Client: The target is a DUF1876 domain-containing protein from Actinomycetes: MTDSPRKPKEWTVGVAVDEHEDQTRATAWLVWDERDVTGVGLARRNPKDEDVPVIGDELAVARALSDLARQLLAVTARDIEGVTHEHVASLE

The starting binder is this nanobody: QLQLVESGGGLVQAGGSLRLSCTASGSATLMGWFRQGPGKEREFVAVILVSSGFTYYVDSVKGRFTISRDNAKNTLYLQMNSLKSEDTAVYYCAAGTDSSPNTFYWGKGTRVTVSS

The predicted pose of the binder on its target:
């Protein structure tokens, strides 16, 4: 009747966290079809947070993942423009 | 613009060892290895954080592969021991930079074939 369902794909996001004296930097990446996007998140060290360093980690990672998602949407917008030949400003 | 050149691929028997190299033309914040086996998607293998030296591996290579970097030569290595047929792939060097933070730079790849 219709097309057969396509096989599911598995995509894996990697995240690396690098803690420095003055900030935490997280880098997230997604690689597919020989393409990639990366996202970067920074969290400054707050003296009030010195006893709970995981807060800086969580914030940096959250920001990196948010940045990654934004970059993926930008790739999708460019792909749609290539098919439709119409400008795509945002996919939110 | 960062250039990455891999070398060291080849044909090796199962159980054998091989060392891959990747020379970078400039500074990176993160460097790593990905691989693409026949008919498969490119997958993460290992990464090293340049400033801290921390390393991370995909589970299937832990204990067999070691990623390392020589800062003086600006060269990334992947020591591959106890090779299995499933390790057969084109291995790609990748690098992240501060100047282009939202994409990786990639080498052209080096082929590793593990025969039984």
């Amino acid at each position: 009747m219709t097309d057969s369902p396509r096989k599911p794909k598995e995509w894996t996001v990697g995240v690396a966290v690098d803690e420095h004296e003055d900030q935490t930097r997280a880098t997230a990446w997604l690689v597919w079809d020989e393409r990639d996007v990366t996202g970067v998140g920074l969290a400054r060290r707050n003296p009030k947070d010195e006893d709970v360093p995981v807060i800086g980690d969580e914030l940096a990672v959250a920001r990196a993942l948010s940045d990654l998602a934004r970059q993926l949407l930008a790739v999708t917008a460019r792909d749609i423009e290539g098919v439709t030949h119409e400008h795509v400003a945002s996919l939110e | 613009q960062l250039q990455l050149v891999e070398s060291g691929g080849g044909l090796v028997q199962a159980g054998g060892s091989l060392r891959l190299s990747c020379t970078a033309s400039g500074s990176a914040t993160l460097m790593g290895w990905f691989r693409q086996g026949p008919g498969k998607e490119r997958e993460f293998v290992a990464v090293i954080l340049v400033s801290s030296g921390f390393t991370y591996y995909v589970d299937s290579v832990k204990g067999r592969f070691t990623i390392s970097r020589d800062n003086a030569k600006n060269t990334l290595y992947l020591q591959m021991n106890s090779l299995k047929s499933e390790d057969t792939a084109v291995y790609y060097c990748a690098a992240g930079t501060d100047s282009s933070p939202n994409t990786f730079y990639w080498g052209k790849g080096t082929r590793v074939t593990v025969s039984s």

Where do they meet?

Consultant: Mostly on the target's strands, along A16 to E19, R25 to V31 and D36 to V40, with D67 and Q71 joining from a helix. The binder's CDR2 loop lies by target A16 and D18, its framework residues F34 and F44 cover target W29, and CDR3 runs along target D36 and T38. Numbering is sequential along each chain, without an antibody scheme. All structures and binding effects here are computed, and none has been tested experimentally.

Client: What does F54R do in the binder's CDR2?

Consultant: It is predicted to strengthen binding greatly. Phenylalanine has no stable contact, whereas arginine hydrogen-bonds to the backbone of target V17. A positive charge probably also suits the neighboring acids, target D18 and E19. This variant becomes the parent, on which subsequent substitutions are made and judged.

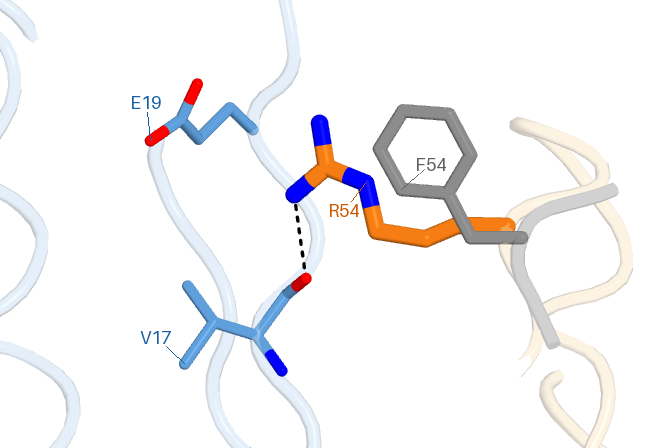
F54R beside target V17 and E19, with the old side chain gray, the new one orange and target residues blue. Here and below, any dashes link polar atoms that lie close in one sampled model; the discussion ignores those that don't recur across predictions.

Client: And L30V+S52G, in CDR1 and CDR2?

Consultant: The modelled interface deteriorates sharply, so the parent stays. Binder L30 rests against target T27, which valine hardly reaches, and glycine lacks the hydroxyl that S52 offers target D18. Either loss could be responsible, or both.

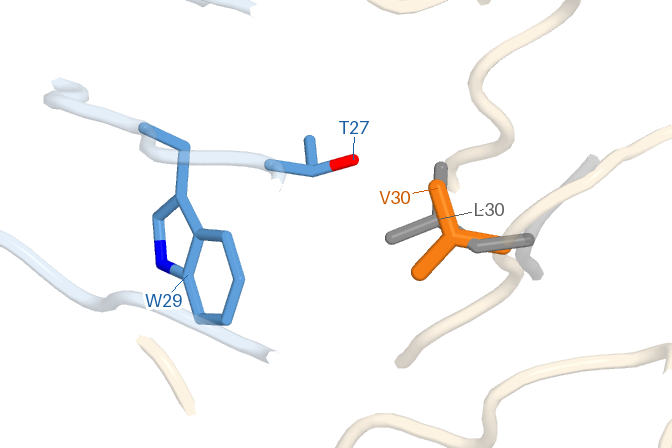
L30V with target T27 and W29.

Client: What about N102F in CDR3?

Consultant: That is predicted to be very damaging and is dropped. Asparagine hydrogen-bonds to target T38, D67 and Q71. Phenylalanine lies against target T27, T38 and V40 and keeps a backbone bond to T38, but the rest of the network goes, including the pairing between backbones. Hydrophobic bulk seems a poor replacement for that polar fit.

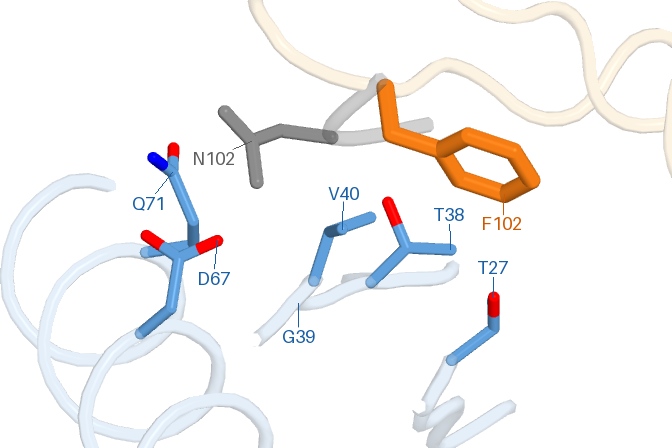
N102F among target T27, T38, G39, V40, D67 and Q71.

Client: How does L49V fare in CDR2?

Consultant: It underperforms in silico and is set aside. Leucine spans target A16 and D18, while valine retains only D18. Binder L30 gains contact with target W29, but apparently this cannot make up for the shorter reach.

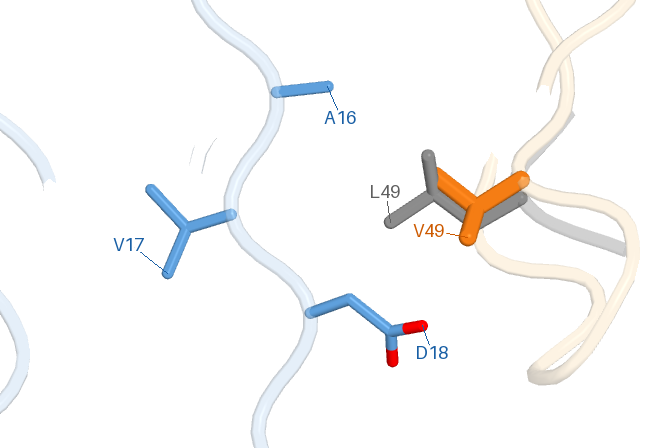
L49V beside target A16, V17 and D18.

Client: And D98E in CDR3?

Consultant: Predicted binding is essentially unchanged. Either acid forms a salt bridge with target R25, suggesting that the pairing accommodates an extra methylene. The parent keeps D98.

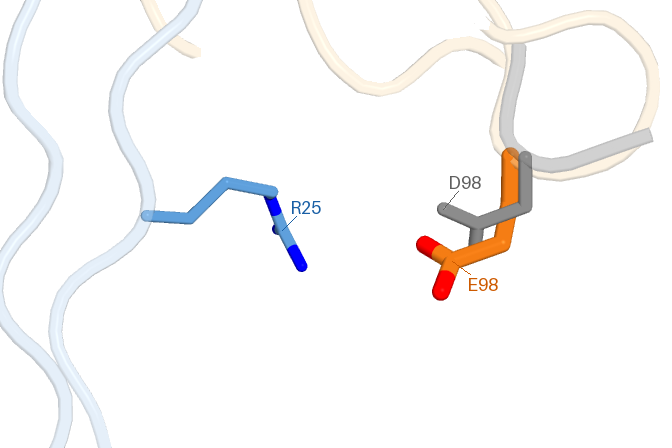
D98E with target R25.

Client: What happens with T103S, further along that loop?

Consultant: It is predicted to be tolerated, without gain, so T103 stays. Serine preserves the backbone hydrogen bond to target T38 but loses the bond to target D36. Binder N102 also loses its bonds to target D67 and the T38 backbone. The contacts do not explain why this costs so little.

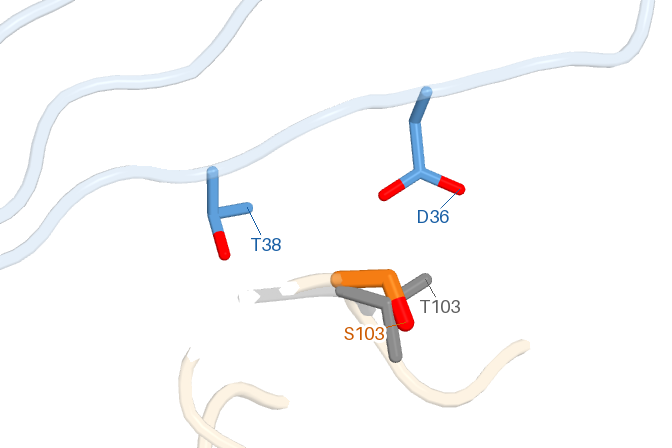
T103S beside target D36 and T38.

Client: How about L30I in CDR1?

Consultant: This variant performs about like the parent in silico and is not adopted. Both isomers sit against target T27, as their similar size and hydrophobicity would suggest. Binder F104 loses its packing against target D36 with no evident penalty.

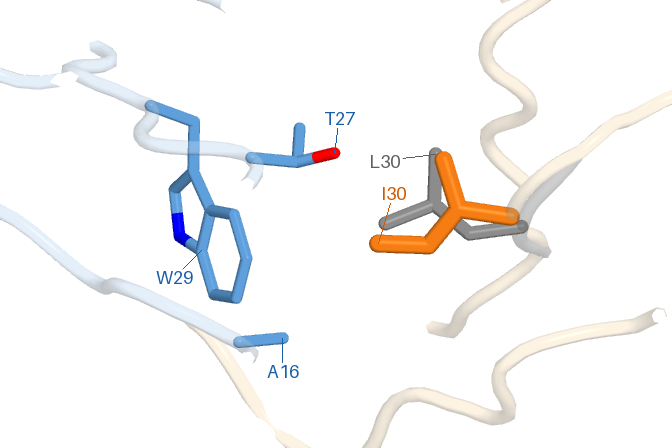
L30I with target A16, T27 and W29.

Client: And L49F in CDR2?

Consultant: It is predicted to improve binding. The ring covers target V17 as well as A16 and D18, so a broader surface plausibly fits this strand better. Target D18 also gains a salt bridge with binder R54 while losing its hydrogen bond with binder S51. The parent now carries F54R+L49F.

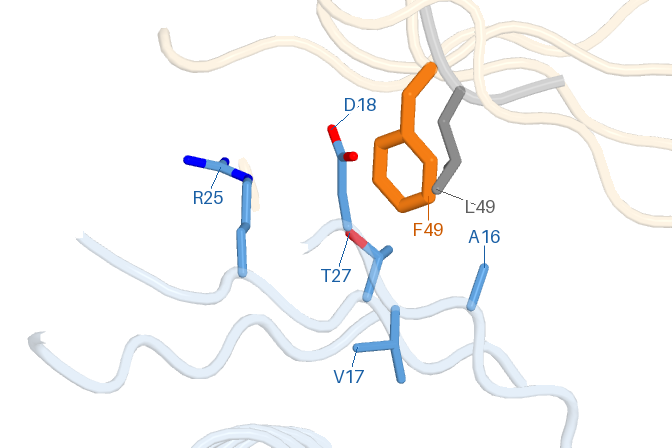
L49F among target A16, V17, D18, R25 and T27.

Client: What does F104V do in CDR3?

Consultant: This substitution is predicted to impair binding severely, and F104 stays. Valine touches target D36 and T38 but loses the ring's contact with target W29 and the backbone bond to D36. Binder P101, N102 and T103 each lose a hydrogen bond too, which suggests that the ring holds the loop in position.

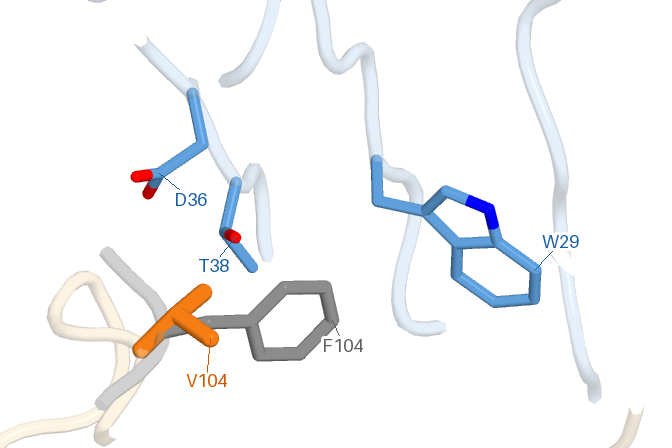
F104V with target W29, D36 and T38.

Client: What about S52F in CDR2?

Consultant: It is predicted to weaken binding and is left out. Serine's hydrogen bond to target D18 gives way to packing against target H20. Although binder S51 regains its bond to D18, a small hydrogen-bond donor appears to serve better at 52.

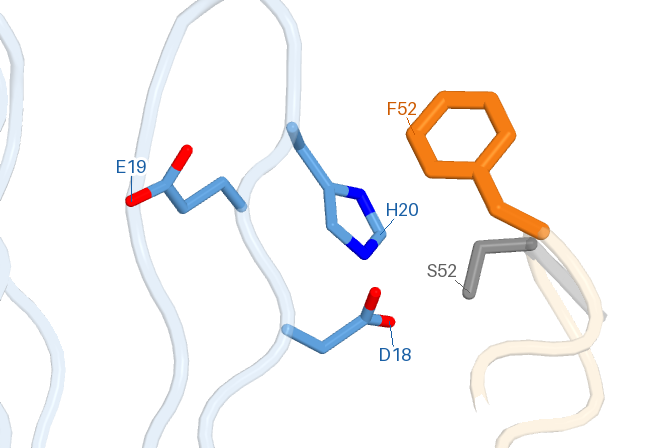
S52F beside target D18, E19 and H20.

Client: And T103R in CDR3?

Consultant: The predicted effect is neutral, leaving the parent as it is. Arginine keeps the backbone bond to target T38 but not threonine's bond to target D36. Binder N102 loses bonds to target D67, Q71 and the T38 backbone, so those losses alone are unlikely to explain the N102F result.

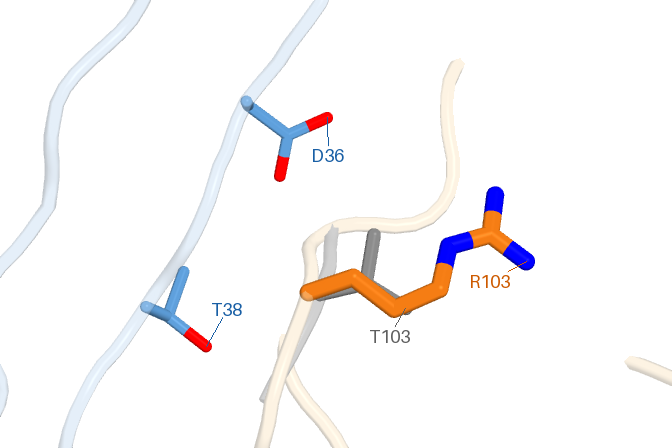
T103R with target D36 and T38.

Client: How does R54K compare, back in CDR2?

Consultant: It comes out about level in silico, and R54 is retained. In this parent, arginine forms a salt bridge with target D18 and bonds to the backbone of target E19, whereas lysine only grazes V17 to E19. Positive charge near these acids may matter more than any particular bond.

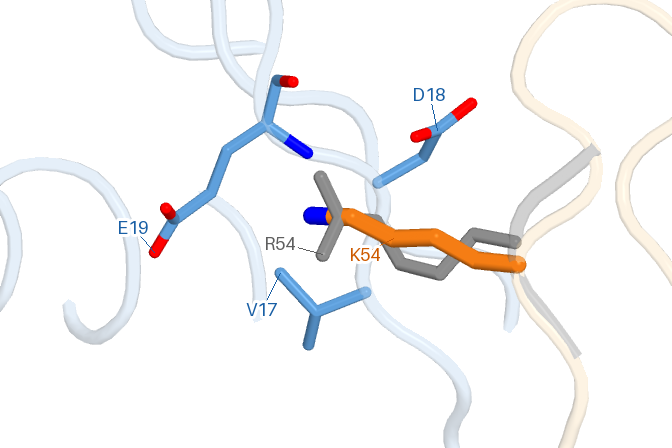
R54K beside target V17, D18 and E19.

Client: And F49N in the same loop?

Consultant: It underperforms badly in silico and is discarded. Phenylalanine covers target A16 to D18, but the asparagine variant cannot be placed reliably, so its contacts are unknown. Loss of hydrophobic coverage would fit the trend from valine through leucine to phenylalanine.

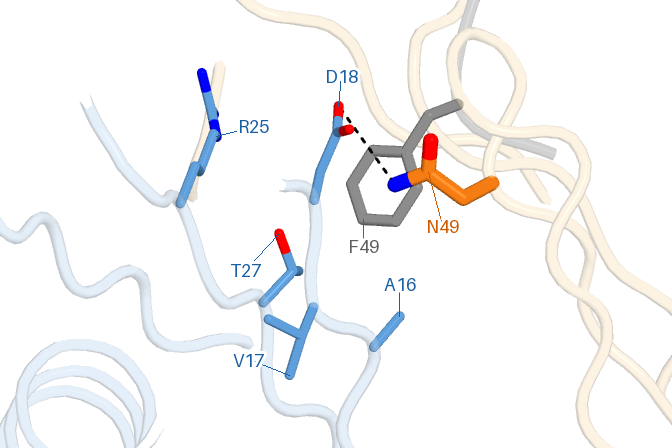
F49N with target A16, V17, D18, R25 and T27.

Client: What comes of T29Y+S51G, in CDR1 and CDR2?

Consultant: The modelled interface improves, and both substitutions enter the parent. Threonine only brushes target R25, while tyrosine lies against it and hydrogen-bonds to target T27. Binder S51 has marginal contact with target D18 and H20, and glycine has none that persists. The tyrosine offers a plausible explanation, but the two effects cannot be separated.

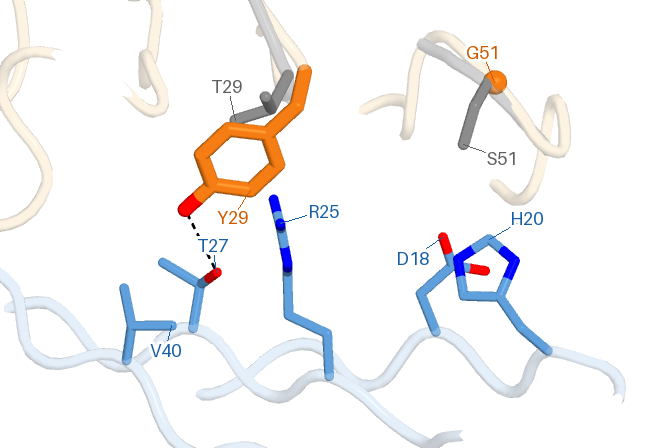
T29Y+S51G among target D18, H20, R25, T27 and V40.

Client: And Y29M+R54L, in those same loops?

Consultant: Together they are predicted to weaken binding greatly, so neither is kept. Methionine still meets target R25 but lacks tyrosine's bond to target T27, and leucine gives up the salt bridge with target D18. Both remove a polar interaction, and their shares of the damage are unknown.

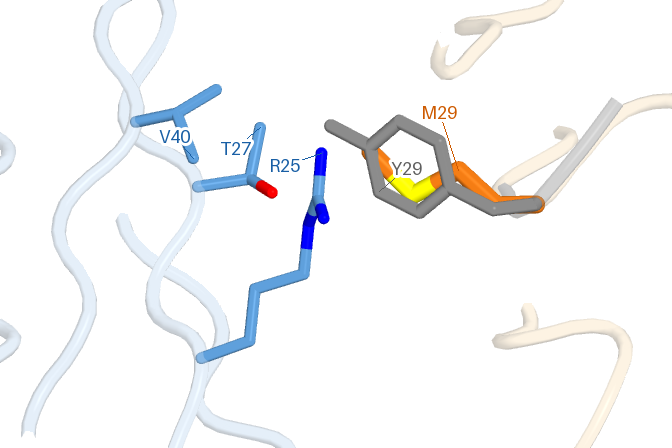
Y29M beside target R25, T27 and V40.

Client: What about S52D in CDR2?

Consultant: It is predicted to be highly damaging and is rejected. Serine's hydrogen bond to target D18 is replaced by a negative charge close to that acid, and binder R54 loses its salt bridge there. Repulsion is the likely cause.

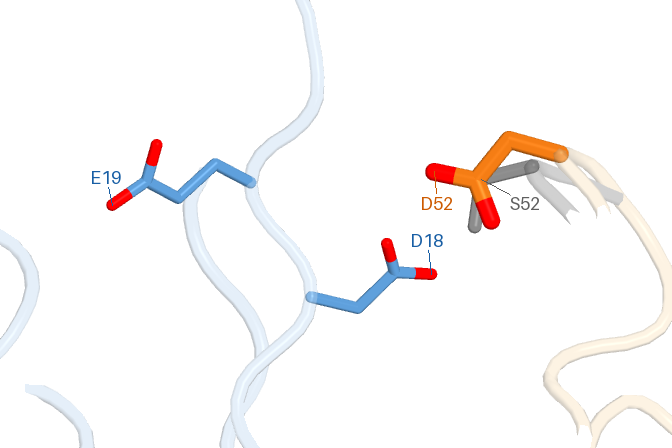
S52D with target D18 and E19.

Client: Which design is best overall?

Consultant: The one carrying T29Y+L49F+S51G+F54R, which far outperforms the start in silico and has a confidently modelled interface. Its sequence is: QLQLVESGGGLVQAGGSLRLSCTASGSAYLMGWFRQGPGKEREFVAVIFVGSGRTYYVDSVKGRFTISRDNAKNTLYLQMNSLKSEDTAVYYCAAGTDSSPNTFYWGKGTRVTVSS

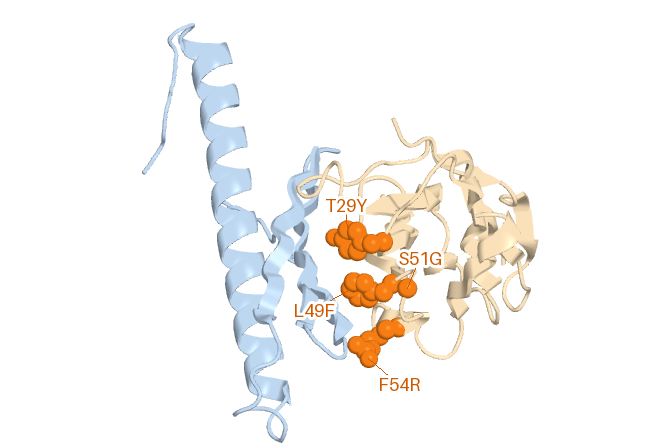
The whole final complex, with the target pale blue, the binder pale orange and side chains that differ from the start as orange spheres.

Client: So what does this target want from a binder?

Consultant: Along target A16 to E19, the predictions favor a broad hydrophobic ring at binder position 49, serine at 52 and a positive charge at 54. Near target R25 and T27, they favor binder Y29, assessed together with G51, and accept leucine or isoleucine at 30 and either acid at 98. In CDR3 they favor N102 against target T38 and F104 against target W29, while 103 tolerates serine or arginine. Binder F34, F44 and W106 cover the target's W29 and V31 patch, though no variant probes them.

The predictions argue against an acid or a bulky ring at binder position 52, a small or polar residue at 49, a large hydrophobic group at 102, and shrinking the ring at 104.